# Mutating a minibinder against a Pseudomonas SH3 domain-containing protein

The target is an SH3 domain-containing protein from Pseudomonas.

Target sequence: MTRIVCGLFALLGWPWPAFAEDCAALDARAKAANWHNPWIGEVAGQDRAHFHSAPSAACRIHGKFIIPGDRVSIYSEYDGWSQIMYLAGDEEDAGVWVRSERLRVISRPDEGPRL

Starting binder sequence: DMPPAALRAEIAAMARLPPAERRRLRRKLRRIYRALQRDARENGMSQSTRNMMRDPRYMLRVL

Backbone model:
Amino acid sequence: MTRIVCGLFALLGWPWPAFAEDCAALDARAKAANWHNPWIGEVAGQDRAHFHSAPSAACRIHGKFIIPGDRVSIYSEYDGWSQIMYLAGDEEDAGVWVRSERLRVISRPDEGPRL
Amino acid sequence: DMPPAALRAEIAAMARLPPAERRRLRRKLRRIYRALQRDARENGMSQSTRNMMRDPRYMLRVL
Repeated sequence: MTRIVCGLFALLGWPWPAFAEDCAALDARAKAANWHNPWIGEVAGQDRAHFHSAPSAACRIHGKFIIPGDRVSIYSEYDGWSQIMYLAGDEEDAGVWVRSERLRVISRPDEGPRL
Repeated sequence: DMPPAALRAEIAAMARLPPAERRRLRRKLRRIYRALQRDARENGMSQSTRNMMRDPRYMLRVL
């Protein structure tokens, strides 16, 4: 007997677990695709930049955002999204995604020593 | 082992925070590090995850 009941206000014919799996699966694929040594970025523009659990508008994390002038570390890129760490926020502010257009890259590491 | 120079400069600025703020930051860094470890166990160690784990590890040593 399971207490998991899709209420009537839940989407017709869809299970909510499917959305959770979609974002987690997307995050796992995306962060492996185009990673780099960390950049330092600064939030640009005039409005809040909202956090997402994966590089998709459907994966927005309610109530979690940064504002212009905030600085982040950037670790990967996917389809116009950047994966960041933001240390002034809550514990889950590592590995979250924001739209790349909302970040101005202000520092990149050297390419590092070469072979 | 070491974060890039630009990130180290940001970390040095954090070292100048008041002691209470630094303690809160250290607690958050431990939580972040543990969450990244869980992600690596469940989903495999990606290079971005490895890079993200290196930074809090270094910060906990110097803050």

All structures and binding outcomes here are computer predictions, not measurements.

## Candidate 1: P4M/T49D

P4M/T49D ranks far lower than the starting design, which remains the working design. The binder's loop residue Pro4 rests against target Pro38 and Pro109, while Thr49 in helix 3 only grazes target Lys31. The mutant cannot be placed reliably, so its contacts are unknown, and either mutation could be responsible.

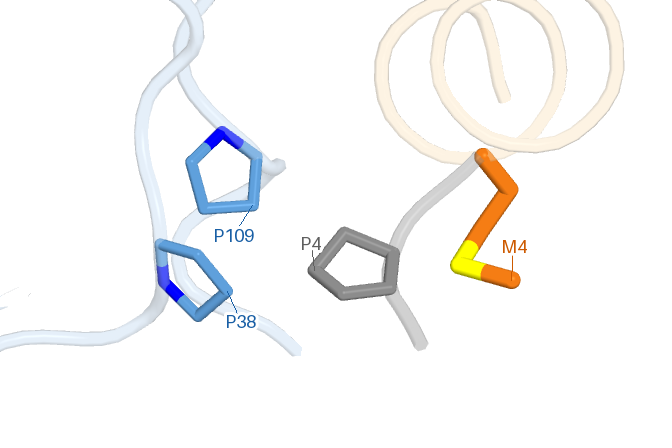
P4M overlaid on the earlier pose, with the old side chain gray, the new one orange, and target Pro38 and Pro109 blue. These views use one predicted model apiece and draw its polar contacts as dashes; the text follows the consensus of the predictions, so the two can differ.

## Candidate 2: Q47M

Q47M is predicted to bind far worse. Gln47, in binder helix 3, lies against target Trp35, and methionine leaves no dependable binding arrangement. The two side chains are similar in size, which suggests that glutamine's polar amide matters.

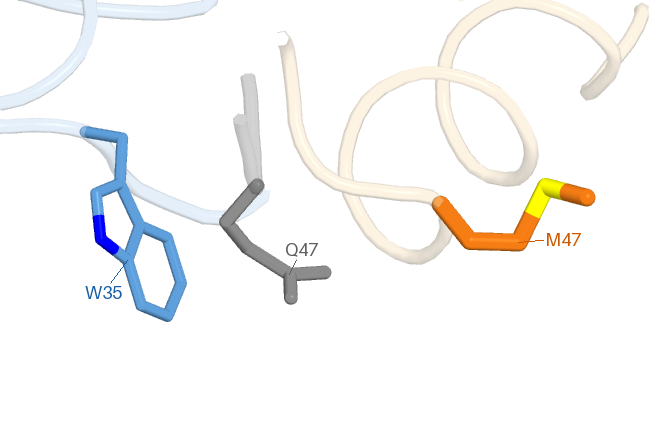
Q47M overlaid on the earlier pose beside target Trp35.

## Candidate 3: E10S/D55E

With E10S/D55E, the design ranks lower. In binder helix 1, serine gives up the salt bridge from Glu10 to target Arg71. In helix 3, Asp55 both hydrogen-bonds to and lies against target Tyr75; the longer glutamate keeps that bond, adds one to target Ser73 and packs against target Met85 instead. Binder Pro4 also loses target Pro38. The new contacts apparently do not offset the losses.

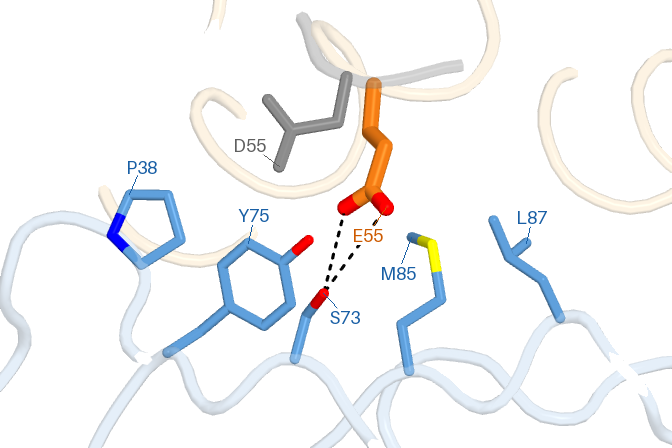
D55E among target Pro38, Ser73, Tyr75, Met85 and Leu87.

## Candidate 4: Q47L

Q47L ranks far lower. Replacing binder Gln47 beside target Trp35 again yields no credible complex. Two hydrophobic substitutes now fare alike, so an aromatic neighbor is not reason enough to remove a polar group.

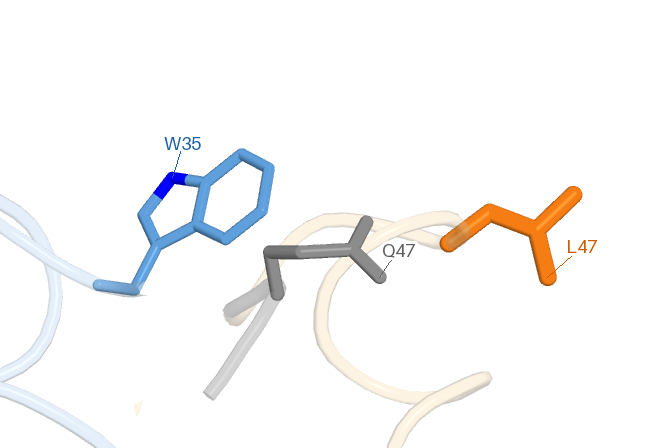
Q47L superimposed on the earlier pose, with target Trp35.

## Candidate 5: A35M/Q37E

A35M/Q37E is predicted to bind better and becomes the working design. Neither original residue, both in binder helix 2, touches the target consistently. Met35 now reaches target Ala94, while Glu37 still has no steady partner. Elsewhere, binder Arg24 gains a salt bridge to target Asp90, and binder Ile32 and Met52 gain packing against target Asp93 and Ala94, respectively. Methionine plausibly fills space that alanine cannot reach, though its effect is not separated from that of Q37E.

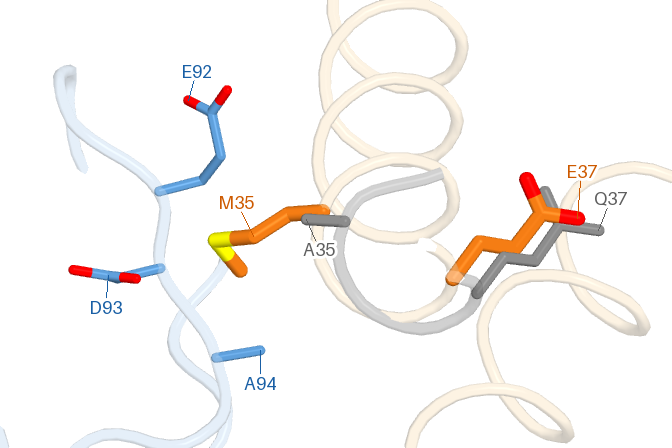
A35M/Q37E with target Glu92, Asp93 and Ala94.

## Candidate 6: E10G/D55F

E10G/D55F leaves the ranking essentially unchanged and is not kept. Binder Gly10 cannot form the salt bridge to target Arg71, and Phe55 trades target Tyr75 for the hydrophobic Met85 and Leu87. Binder Pro4, Pro56 and Met59 lose their respective contacts with target Pro38, Met85 and Leu87. The ring's new packing may compensate for these losses.

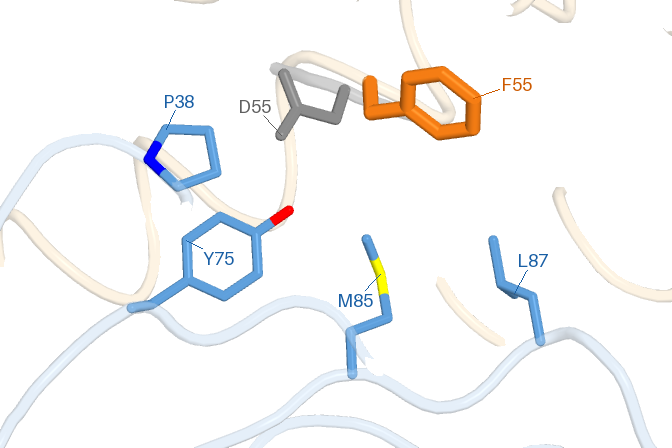
D55F with target Pro38, Tyr75, Met85 and Leu87.

## Candidate 7: E10D

Predicted binding is far worse with E10D. Aspartate keeps the charge but is one carbon shorter, and the salt bridge to target Arg71 disappears. The binder shifts, and its Pro4, Leu29 and Ile32 lose target Pro109, Leu87 and Asp93, respectively. Since candidate 6 tolerates losing the same bridge, that loss may not explain the whole drop.

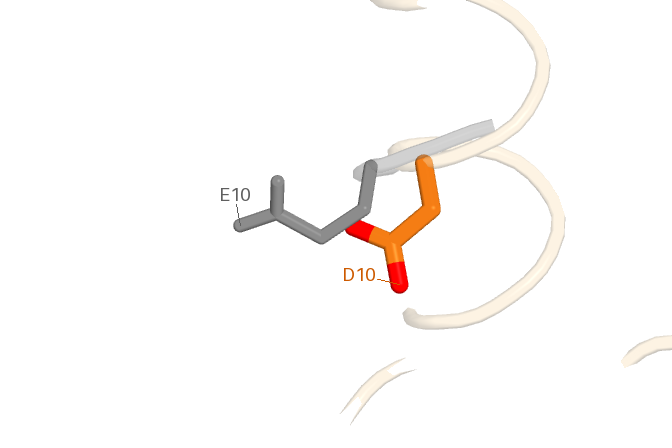
E10D with the old binder overlaid on the new pose and no target residue near enough to draw.

## Candidate 8: D55N/P56T

D55N/P56T ranks higher, and both mutations enter the working design. In binder helix 3, Asn55 keeps the hydrogen bond to target Tyr75 but not the packing, and Thr56 only brushes target Met85, against which proline rested. Binder Leu7 gains target Pro38 and Ile40, and binder Met14 gains target Leu87. Meanwhile, binder Ile32 and Leu36 lose target Asp93 and Ala94, and binder Asn51 loses its hydrogen bond to the target's His36 backbone. Proline lacks the backbone NH used in helical hydrogen bonding, so replacing it may let the helix settle differently.

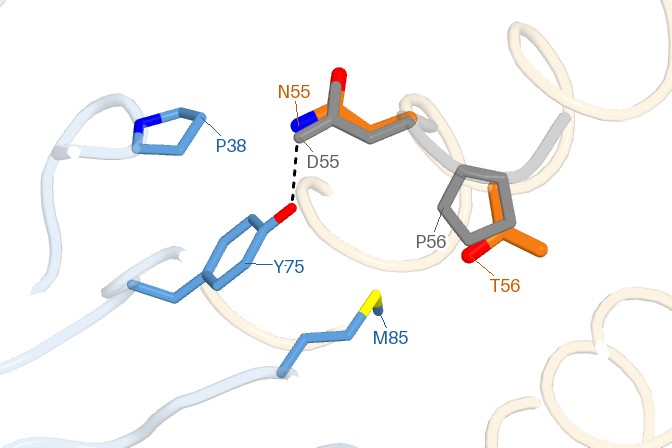
D55N/P56T near target Pro38, Tyr75 and Met85.

## Candidate 9: E10M/M52L

The pair E10M/M52L ranks far lower. No trustworthy pose emerges. Methionine removes the binder charge that pairs with target Arg71, while in helix 3, branched leucine may fit poorly where flexible Met52 lies across target Tyr75, Met85 and Gly95. The two effects cannot be separated.

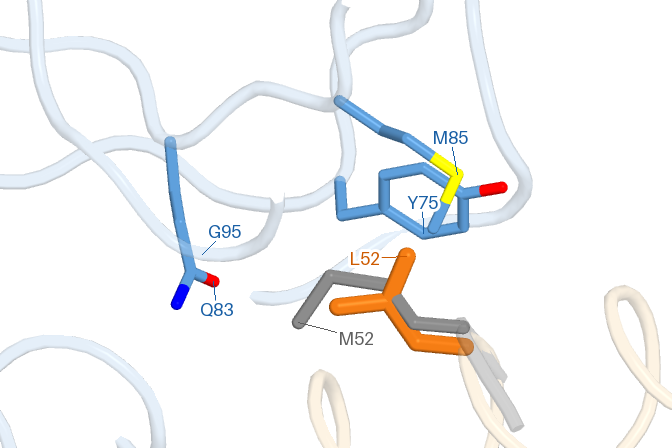
M52L overlaid on the earlier pose among target Tyr75, Gln83, Met85 and Gly95.

## Candidate 10: I32F/S48P

I32F/S48P is predicted to bind much worse. Ile32 in binder helix 2 touches target Glu92, and Ser48 in helix 3 hydrogen-bonds to the target's Gln83 and Lys31 backbone. The mutant's placement is uncertain, but phenylalanine's bulk or the loss of serine's hydroxyl could be at fault.

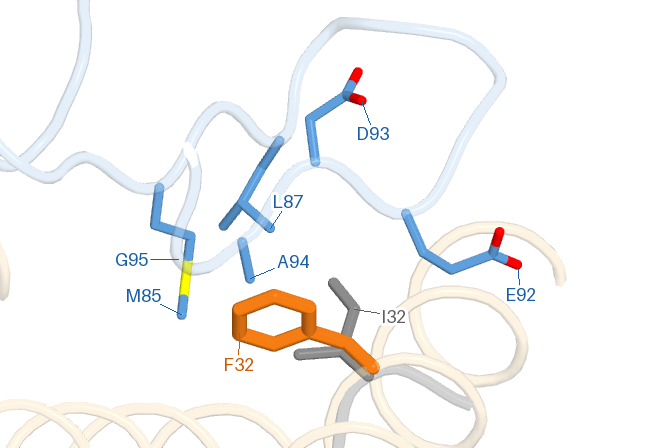
I32F overlaid on the earlier pose near target Met85, Leu87 and Glu92 through Gly95.

## Candidate 11: M14E

M14E ranks lower. Met14 in binder helix 1 leans on target Leu87, whereas glutamate finds no lasting contact. A charged carboxylate is probably a poor match for this hydrophobic neighbor.

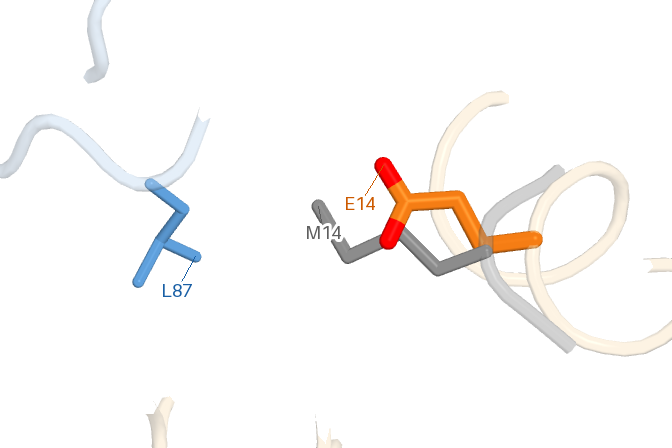
M14E beside target Leu87.

## Candidate 12: S48K

With S48K, predicted binding is far worse. Binder Ser48's hydrogen bonds to target Lys31 and Gln83 give way to a complex too uncertain to interpret. This single mutation shows that the position is sensitive, probably because a long, charged chain cannot stand in for a compact hydroxyl.

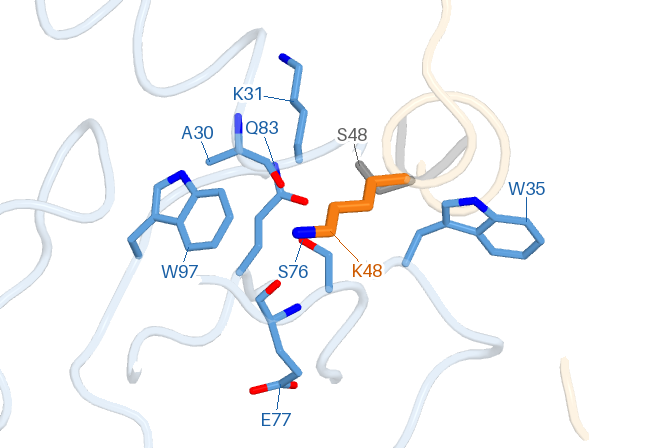
S48K overlaid on the earlier pose, with target residues including Lys31, Trp35, Gln83 and Trp97.

## Candidate 13: P4V/S48I

P4V/S48I ranks far below the working design. Valine replaces the binder ring that meets target Pro38 and Pro109, and isoleucine's side chain cannot hydrogen-bond to target Lys31 or Gln83. No reliable pose results, as with the earlier changes at both sites, although Pro4 has not been changed alone.

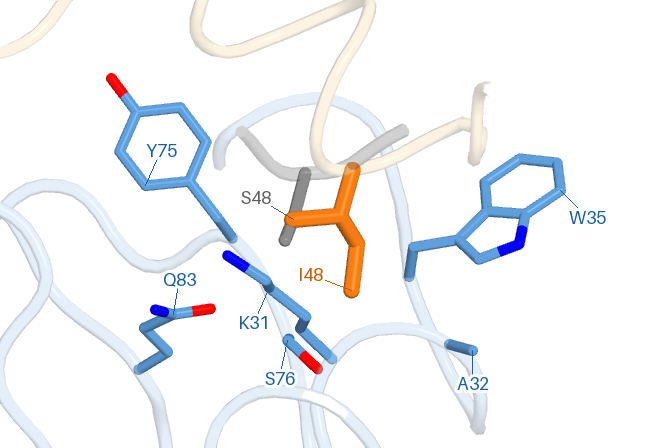
S48I among target Lys31, Ala32, Trp35, Tyr75, Ser76 and Gln83.

## Candidate 14: N51D/M52Q

N51D/M52Q is predicted to bind far worse. Both original residues in binder helix 3 touch target Tyr75, and Met52 also covers target Met85 and Gly95. The new contacts cannot be assigned, but added charge and polarity may suit this largely nonpolar patch poorly.

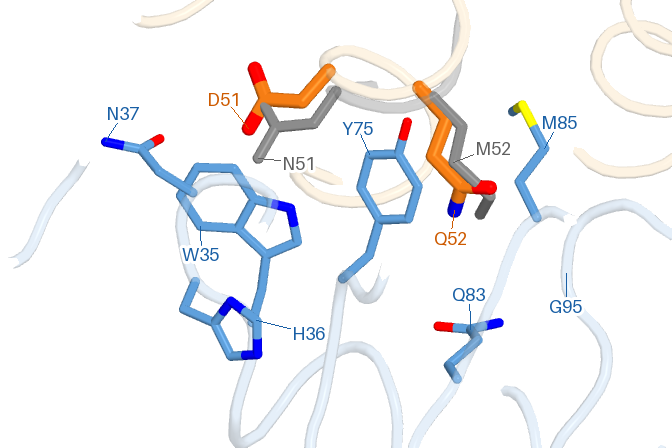
N51D/M52Q with target residues including His36, Tyr75, Met85 and Gly95.

## Candidate 15: N55F

N55F ranks about level with the working design and is not adopted. Binder residue 55 exchanges its hydrogen bond to target Tyr75 for packing against target Pro38, and binder Ala6 picks up target Ser107. The trade appears roughly even.

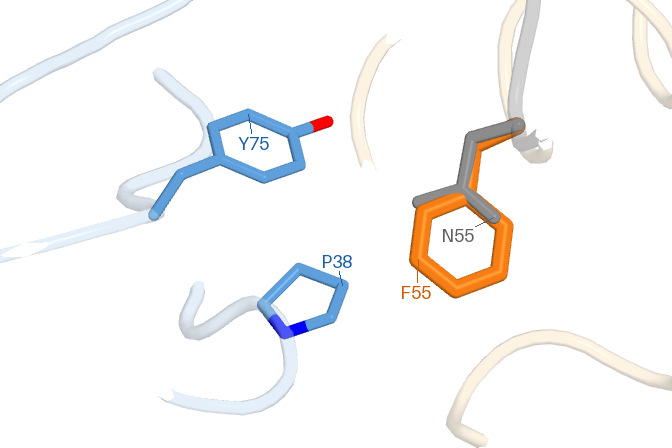
N55F beside target Pro38 and Tyr75.

## Candidate 16: N55D

N55D ranks higher and is kept. The restored binder Asp55 hydrogen-bonds to target Tyr75 and again packs against it. Binder Asn51 recovers its bond to the target's His36 backbone, and target Asn37 gains packing from binder Pro4 and a hydrogen bond from binder Arg54, although binder Leu29 loses target Leu87. A carboxylate may accept tyrosine's hydrogen bond better than an amide does. Only P56T now distinguishes this design from candidate 5, which points to it as the useful half of candidate 8.

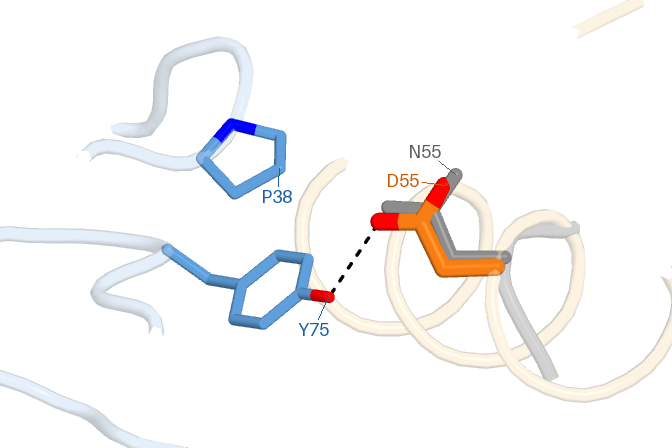
N55D beside target Pro38 and Tyr75.

## The final design: A35M/Q37E/P56T

Candidate 16 is the best overall, ranking far higher than the start, with a confidently predicted interface.

Final binder sequence: DMPPAALRAEIAAMARLPPAERRRLRRKLRRIYRMLERDARENGMSQSTRNMMRDTRYMLRVL

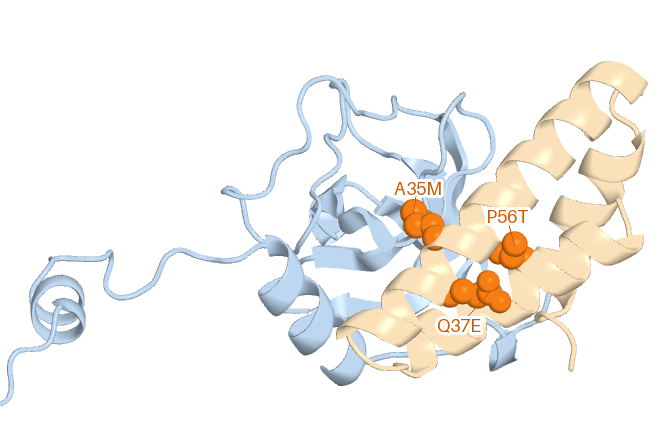
The whole final complex, with the target pale blue, the binder pale orange and the A35M/Q37E/P56T side chains as orange spheres.

## What this target wants from a binder

The predictions favor a binder whose helix 3 keeps specific polar residues: Gln47 against target Trp35, small Ser48 bonding to target Lys31 and Gln83, and Asp55 at target Tyr75. They prefer threonine to proline at binder position 56. Binder Asn51 and Met52, on the target's Tyr75 and Met85 patch, also seem worth keeping, as does binder Pro4, though that evidence comes from paired mutations.

On the other helices, the predictions favor hydrophobic Met14 at target Leu87, Glu10 within reach of target Arg71, and Met35 at target Ala94, introduced together with Glu37. They argue against methionine or leucine at binder position 47, bulky residues at 48, glutamate at 14 and even the conservative-looking aspartate at 10.